The starting design is a 71-residue helical minibinder directed at a HEAT repeat domain-containing protein from Cyanophyceae.

Target sequence: MDKSIKVDSVVGGVLSTGEVGRDIVVNNLAAEEKTTLKEAAAEIKELLDRLSSTYPTTTVEEKANVAAKAIEEIKKKPDSKAKVFKALKAGGKAALIKLTDHPVIDILVSMLESLLKDGK

Starting binder sequence: SDIFMIKMILIVGRKVLRKGEVRDAQAIVKAITRDVKALAGDKSPEMKKAVREHKKLQKKVKAAAKAAANN

In silico complex, binder last:
């Protein structure tokens, strides 16, 4: 059963299913917005993967700490900040969460939306 | 900055409380209390606002915990 699942779906089916899901969600956006969204998701995922390899993310407090550290790093890079907020302004929240696919992403997006609402 | 961290963690506390995750909300409030105490000497307007928002959240979490205990 586990062997079948691995072989049949790259179960990472997460990868295959995620790829299809990402394509479906992204297809509702303009071409430039699709590119910005994919770049933002890739940068956030790389950042969150790196932070979560260094800091624990088991509890909600631990996830919140990692998300806050991620925001501090995003703020230091104006190009990254611009991509992320552009994606959120275009209504790409669901796509960003799905494309990043990380245990911390929902918390991070909540923080980012709050910052966007407060005028950054 | 330590005030910035408090502001971000407050967002999480409100989120988990809205989801009805009272134990997580209690843990978040406890963490913020620690941070607020560590910054007790900071009299800036930003810190005063953070303290007010912390007190608001603490009150809501306490009420939610009491309601859950009565059920």
């Amino acid at each position: 059963m586990d062997k079948s699942i691995k072989v049949d779906s790259v179960v990472g089916g997460v990868l295959s299913t995620g790829e299809v899901g990402r394509d479906i969600v992204v297809n509702n956006l303009a071409a430039e917005e699709k590119t910005t969204l994919k770049e933002a998701a890739a940068e956030i995922k790389e950042l969150l993967d790196r932070l979560s390899s260094t800091y624990p993310t088991t509890t909600v407090e631990e996830k919140a700490n990692v998300a806050a550290k991620a925001i501090e790093e995003i703020k230091k890079k104006p190009d990254s900040k611009a991509k992320v907020f552009k994606a959120l302004k275009a209504g790409g929240k669901a796509a960003l969460i799905k494309l990043t696919d990380h245990p911390v992403i929902d918390i991070l997006v909540s923080m980012l939306e709050s910052l966007l609402k407060d005028g950054k | 900055s330590d005030i910035f961290m408090i502001k971000m963690i407050l967002i999480v506390g409100r989120k988990v409380l809205r989801k009805g995750e009272v134990r997580d909300a209690q843990a978040i409030v406890k963490a913020i209390t620690r941070d607020v105490k560590a910054l007790a000497g900071d009299k800036s307007p930003e810190m005063k606002k953070a303290v007010r928002e912390h007190k608001k959240l603490q009150k809501k979490v306490k009420a939610a915990a009491k309601a859950a205990a009565n059920n």

All structures and binding effects described here are computed predictions, and none is measured.

The binder's first helix lies across a helical face of the target. Binder F4, M5, M8, I9, I11 and V12 cover a largely nonpolar patch that includes target A64, A68, I71, I107, M111 and L115, while binder K15 reaches target D106 and S110. From the second helix, D24, I28, A31 and R34 meet target V60 and E61. Each trial mutates the parent, the best binder so far.

## Trial 1: positions 15 and 71

The mutations are K to Y at position 15 and N to Q at position 71. K15 forms a salt bridge with target D106 and a hydrogen bond to S110; N71, in a loop, has no stable contact. The variant is superior by the score and becomes the parent. Y15 hydrogen-bonds to target D106 and lies against D106, I107 and S110, while binder K19 gains a salt bridge to D106. The ring's broader packing probably helps, although the mutations are not separated.

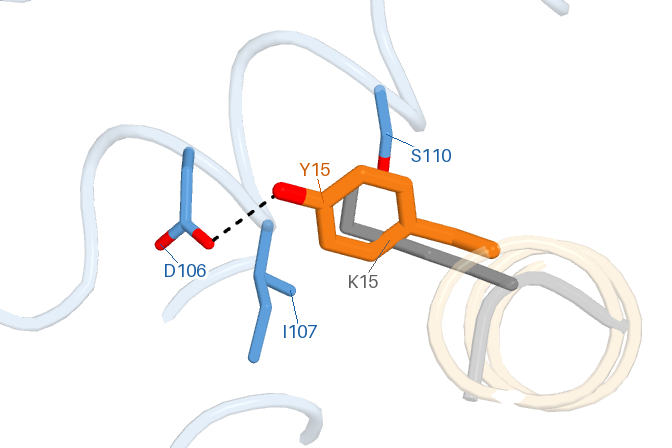
K to Y at position 15, with the old side chain gray, the new one orange, and target D106, I107 and S110 blue. Here and below, any dashes link polar atoms that lie close in one sampled model; the text follows the consensus of the predictions, so the two can differ.

## Trial 2: position 8

M to R at position 8 replaces a side chain nestled against target A68, M111 and L115. It is predicted to be severely damaging. No reliable binding arrangement emerges, plausibly because this nonpolar patch cannot compensate for burying a charge.

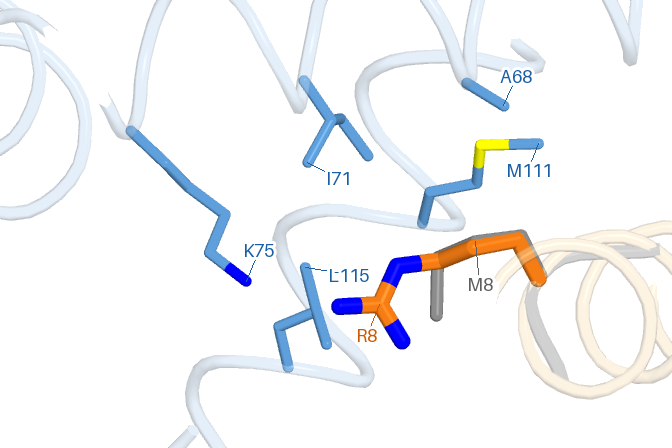
M to R at position 8, overlaid on the parent's pose, with target A68, I71, K75, M111 and L115.

## Trial 3: positions 15 and 54

Y to M at position 15 accompanies H to F at position 54. Y15 touches target D106, I107 and S110, whereas H54, in the third helix, makes no lasting contact. By the score, the pair is far inferior. M15 keeps only target I107, and F54 stays off the interface. Losing the hydrogen bond may matter, but so may an effect of F54 on the fold.

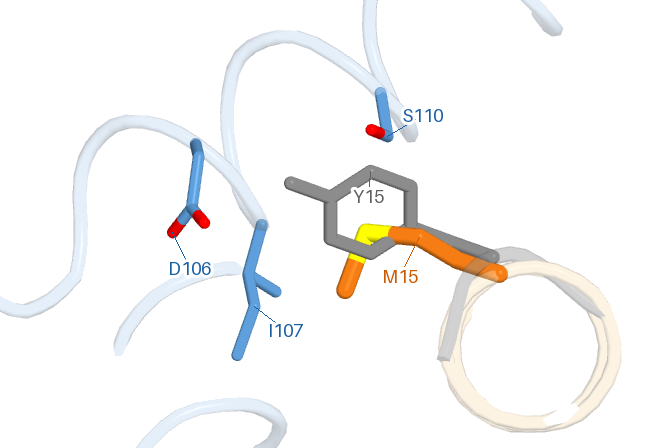
Y to M at position 15, beside target D106, I107 and S110.

## Trial 4: position 15

Y to R at position 15 removes the ring covering target D106, I107 and S110. The result is inferior by the score. R15 forms a salt bridge with target D106 and hydrogen-bonds to S110, but misses I107, and binder K19 loses its bridge. Arginine seems to replace an existing charge pair while giving up packing.

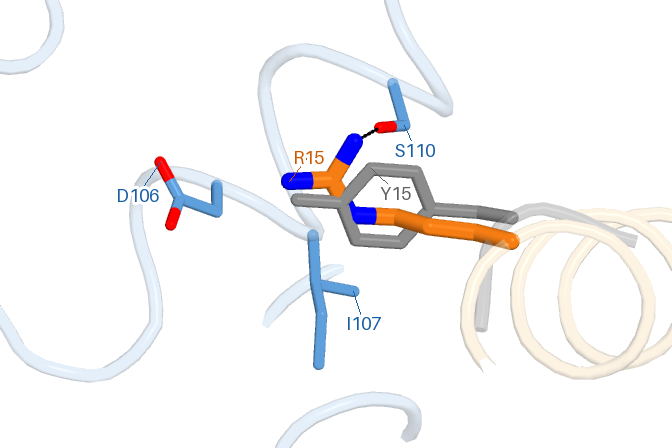
Y to R at position 15, beside target D106, I107 and S110.

## Trial 5: positions 9 and 24

This trial combines I to S at position 9 with D to L at position 24, which rest on target A64 and V60, respectively. Together they are predicted to be highly damaging, and the binder cannot be placed with confidence. Serine may offer too little packing, or leucine may fit poorly beside V60.

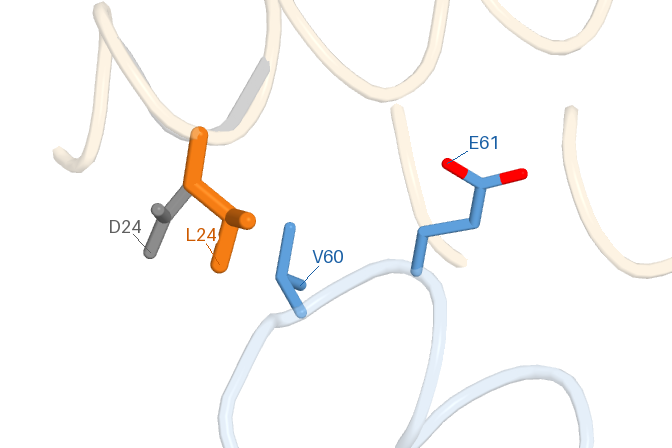
D to L at position 24, overlaid on the parent's pose, with target V60 and E61.

## Trial 6: position 34

R to I at position 34 replaces the salt-bridge partner of target E61. The variant scores as far inferior. I34 has no persistent target contact, consistent with a short, nonpolar side chain being unable to engage the glutamate.

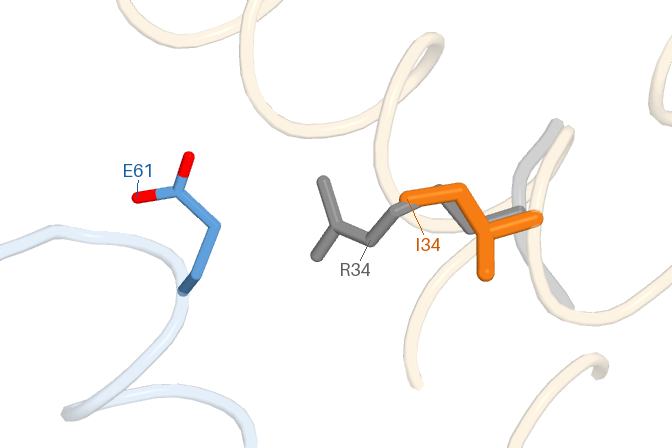
R to I at position 34, with target E61.

## Trial 7: positions 9 and 15

I to E at position 9 alters the contact with target A64, and Y to K at position 15 alters those with D106, I107 and S110. The combination is predicted to be damaging. E9 sits near the like-charged target E61, and K15 restores its original polar bonds. Binder V12 loses target A64, while binder I11 gains target S110. Both repulsion and loss of the ring could contribute.

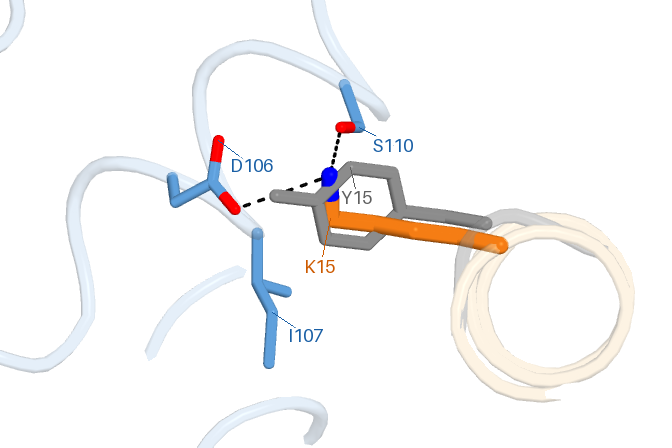
Y to K at position 15, beside target D106, I107 and S110.

## Trial 8: position 7

K to Q at position 7 removes a first-helix positive charge close to target K120. The score ranks it far inferior. Q7 makes no stable contact, and binder K19 loses its bridge to target D106. Relieving repulsion would ordinarily help, and the contacts do not readily explain so large a drop.

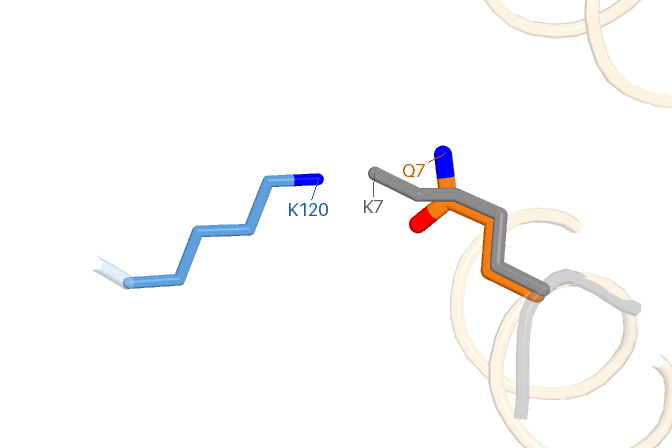
K to Q at position 7, with target K120.

## Trial 9: position 11

I to K at position 11 changes a residue lying against target M111 and S114. The predicted effect is strongly damaging, leaving no dependable model of the complex. A charged group probably suits the methionine surface poorly.

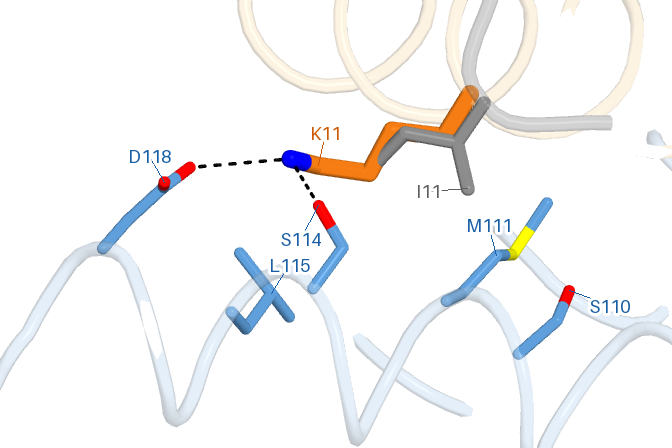
I to K at position 11, with target S110, M111, S114, L115 and D118.

## Trial 10: position 34

R to Y at position 34 puts a ring in place of the arginine paired with target E61. This variant is far inferior by the score. Y34 finds no lasting partner, and binder Y15 loses target I107. Bulk and a hydroxyl apparently cannot replace the salt bridge.

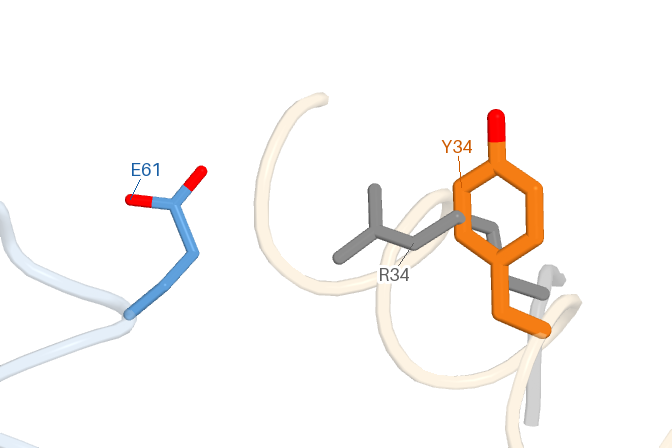
R to Y at position 34, with target E61.

## Trial 11: positions 15 and 31

The mutations are Y to A at position 15, facing target D106, I107 and S110, and A to G at position 31, facing target E61. They are predicted to be very damaging, and the binder's placement becomes uncertain. Both remove packing surface, and glycine may also loosen the second helix.

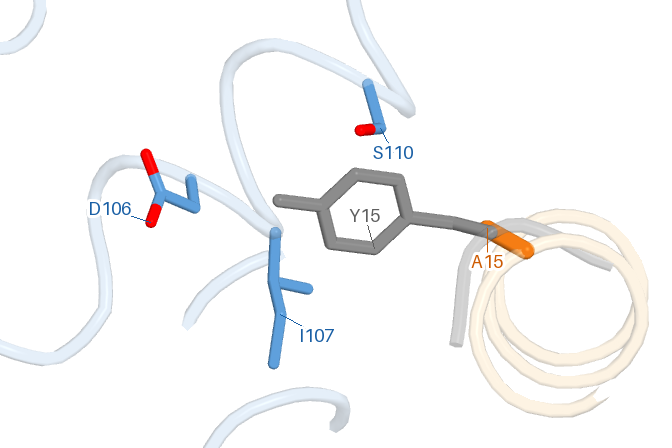
Y to A at position 15, with target D106, I107 and S110.

## Trial 12: position 9

I to Y at position 9 enlarges a side chain that touches target A64. The mutation is predicted to be strongly advantageous and is carried forward. Y9 keeps that contact, packs against target E61, and hydrogen-bonds to E61 and N65. Binder M8 loses target L115 and binder Y15 loses target I107. Tyrosine likely outweighs these losses by packing with its ring while reaching polar neighbours with its hydroxyl.

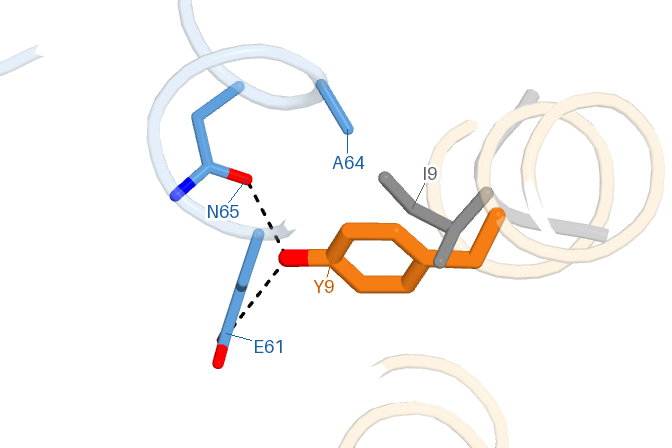
I to Y at position 9, beside target E61, A64 and N65.

## Trial 13: positions 15 and 27

Y to R at position 15 is paired with A to N at position 27. In this parent, Y15 rests on target D106 and S110, and A27, in the second helix, grazes target V60. The pair is inferior by the score. R15 hydrogen-bonds to target S110 but approaches the positive K93, while N27 remains marginal. Arginine is the likelier cause, given trial 4.

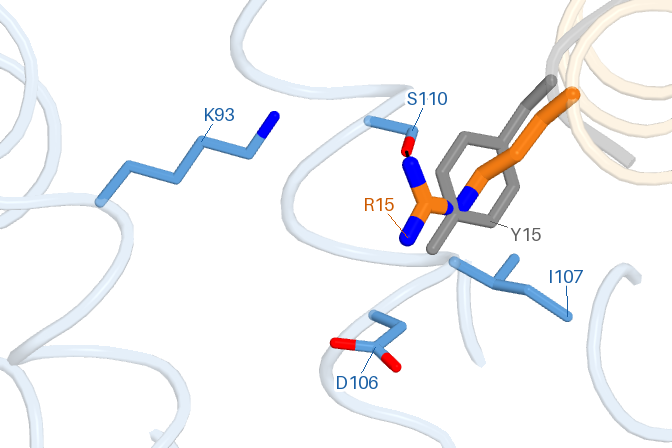
Y to R at position 15, with target K93, D106, I107 and S110.

## Trial 14: position 34

R to K at position 34 keeps the charge that pairs with target E61. It is predicted to be damaging. K34 holds no stable contact, suggesting that the bridge depends on arginine's reach and hydrogen-bonding geometry as well as its charge.

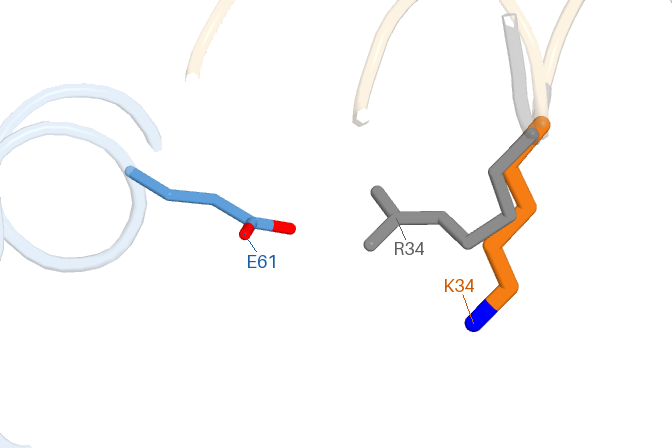
R to K at position 34, with target E61.

## Trial 15: position 2

D to G at position 2 changes the start of the first helix, at a residue with no lasting target contact. Superior by the score, this variant becomes the parent. G2 also stays off the target, but binder Y15 regains target I107. A small helix adjustment is possible, though no direct contact explains the gain.

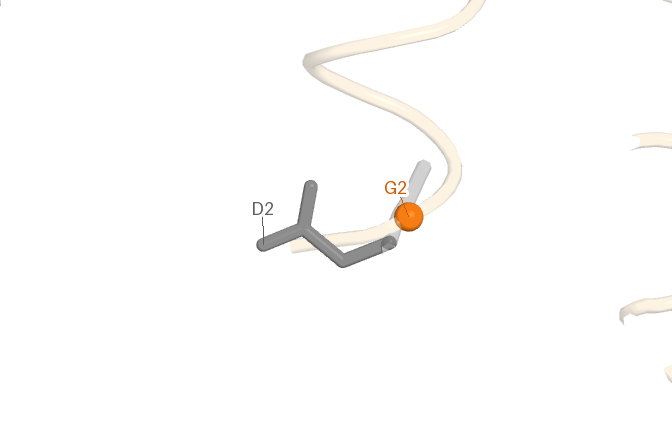
D to G at position 2, with no target residue near enough to draw.

## Trial 16: position 24

D to F at position 24 replaces a small acidic residue resting on target V60. The mutation is predicted to be severely damaging, and no convincing pose is found. The ring may be too bulky, or aspartate's polarity may support the local structure.

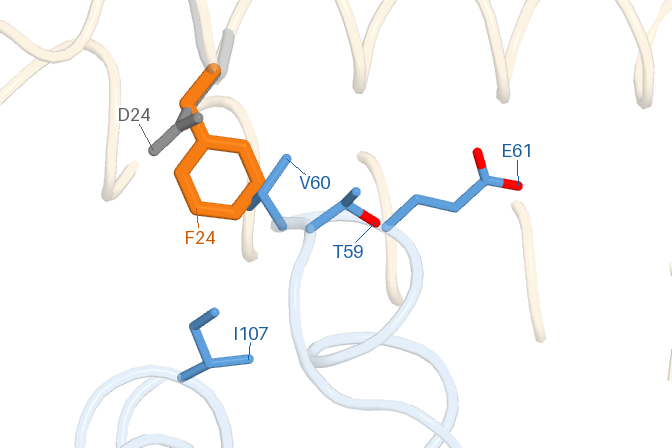
D to F at position 24, overlaid on the parent's pose, with target T59, V60, E61 and I107.

## Trial 17: positions 9 and 28

Y to N at position 9 comes with I to Y at position 28. Y9 engages target E61, A64 and N65, and I28 touches target V60. The variant is far inferior by the score and cannot be reliably positioned. Asparagine may be too short, or Y28 may crowd the interface; their effects are not isolated.

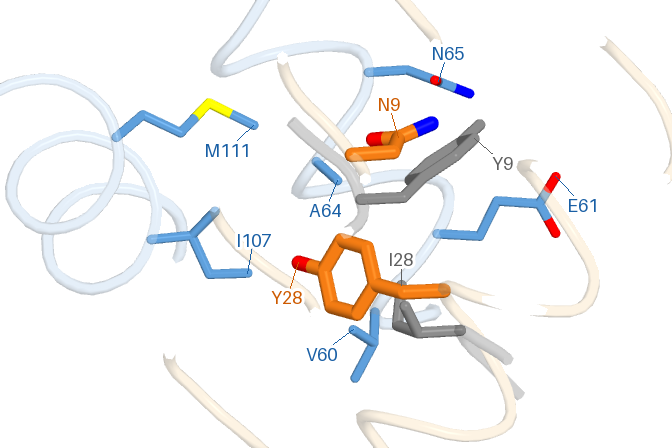
Y to N at position 9 and I to Y at position 28, with target V60, E61, A64, N65, I107 and M111.

## Final design and target preferences

The best design comes from trial 15 and carries G2, Y9, Y15 and Q71. It is far superior to the start by the score, and its interface is predicted with confidence.

Final binder sequence: SGIFMIKMYLIVGRYVLRKGEVRDAQAIVKAITRDVKALAGDKSPEMKKAVREHKKLQKKVKAAAKAAANQ

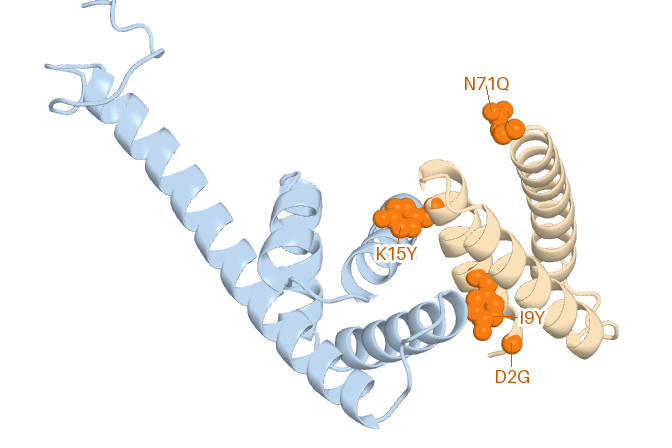
The final complex, with the target pale blue, the binder pale orange, and side chains that differ from the start as orange spheres.

The predictions favor a nonpolar first-helix core, with binder M5, M8, I11 and V12 covering target A68, I107 and M111. Tyrosines flank this core and combine packing with hydrogen bonding: binder Y9 at target E61, A64 and N65, and binder Y15 at target D106, I107 and S110. On the second helix, they favor keeping D24 and I28 against target V60, and A31 and R34 against target E61.

The changes to avoid, by the same predictions, are positive charge at binder positions 8 or 11, a large nonpolar residue at 24, glutamine in place of K7, and replacement of R34, even by lysine. Every alternative tried for either tyrosine also fares worse, although many come with a second mutation.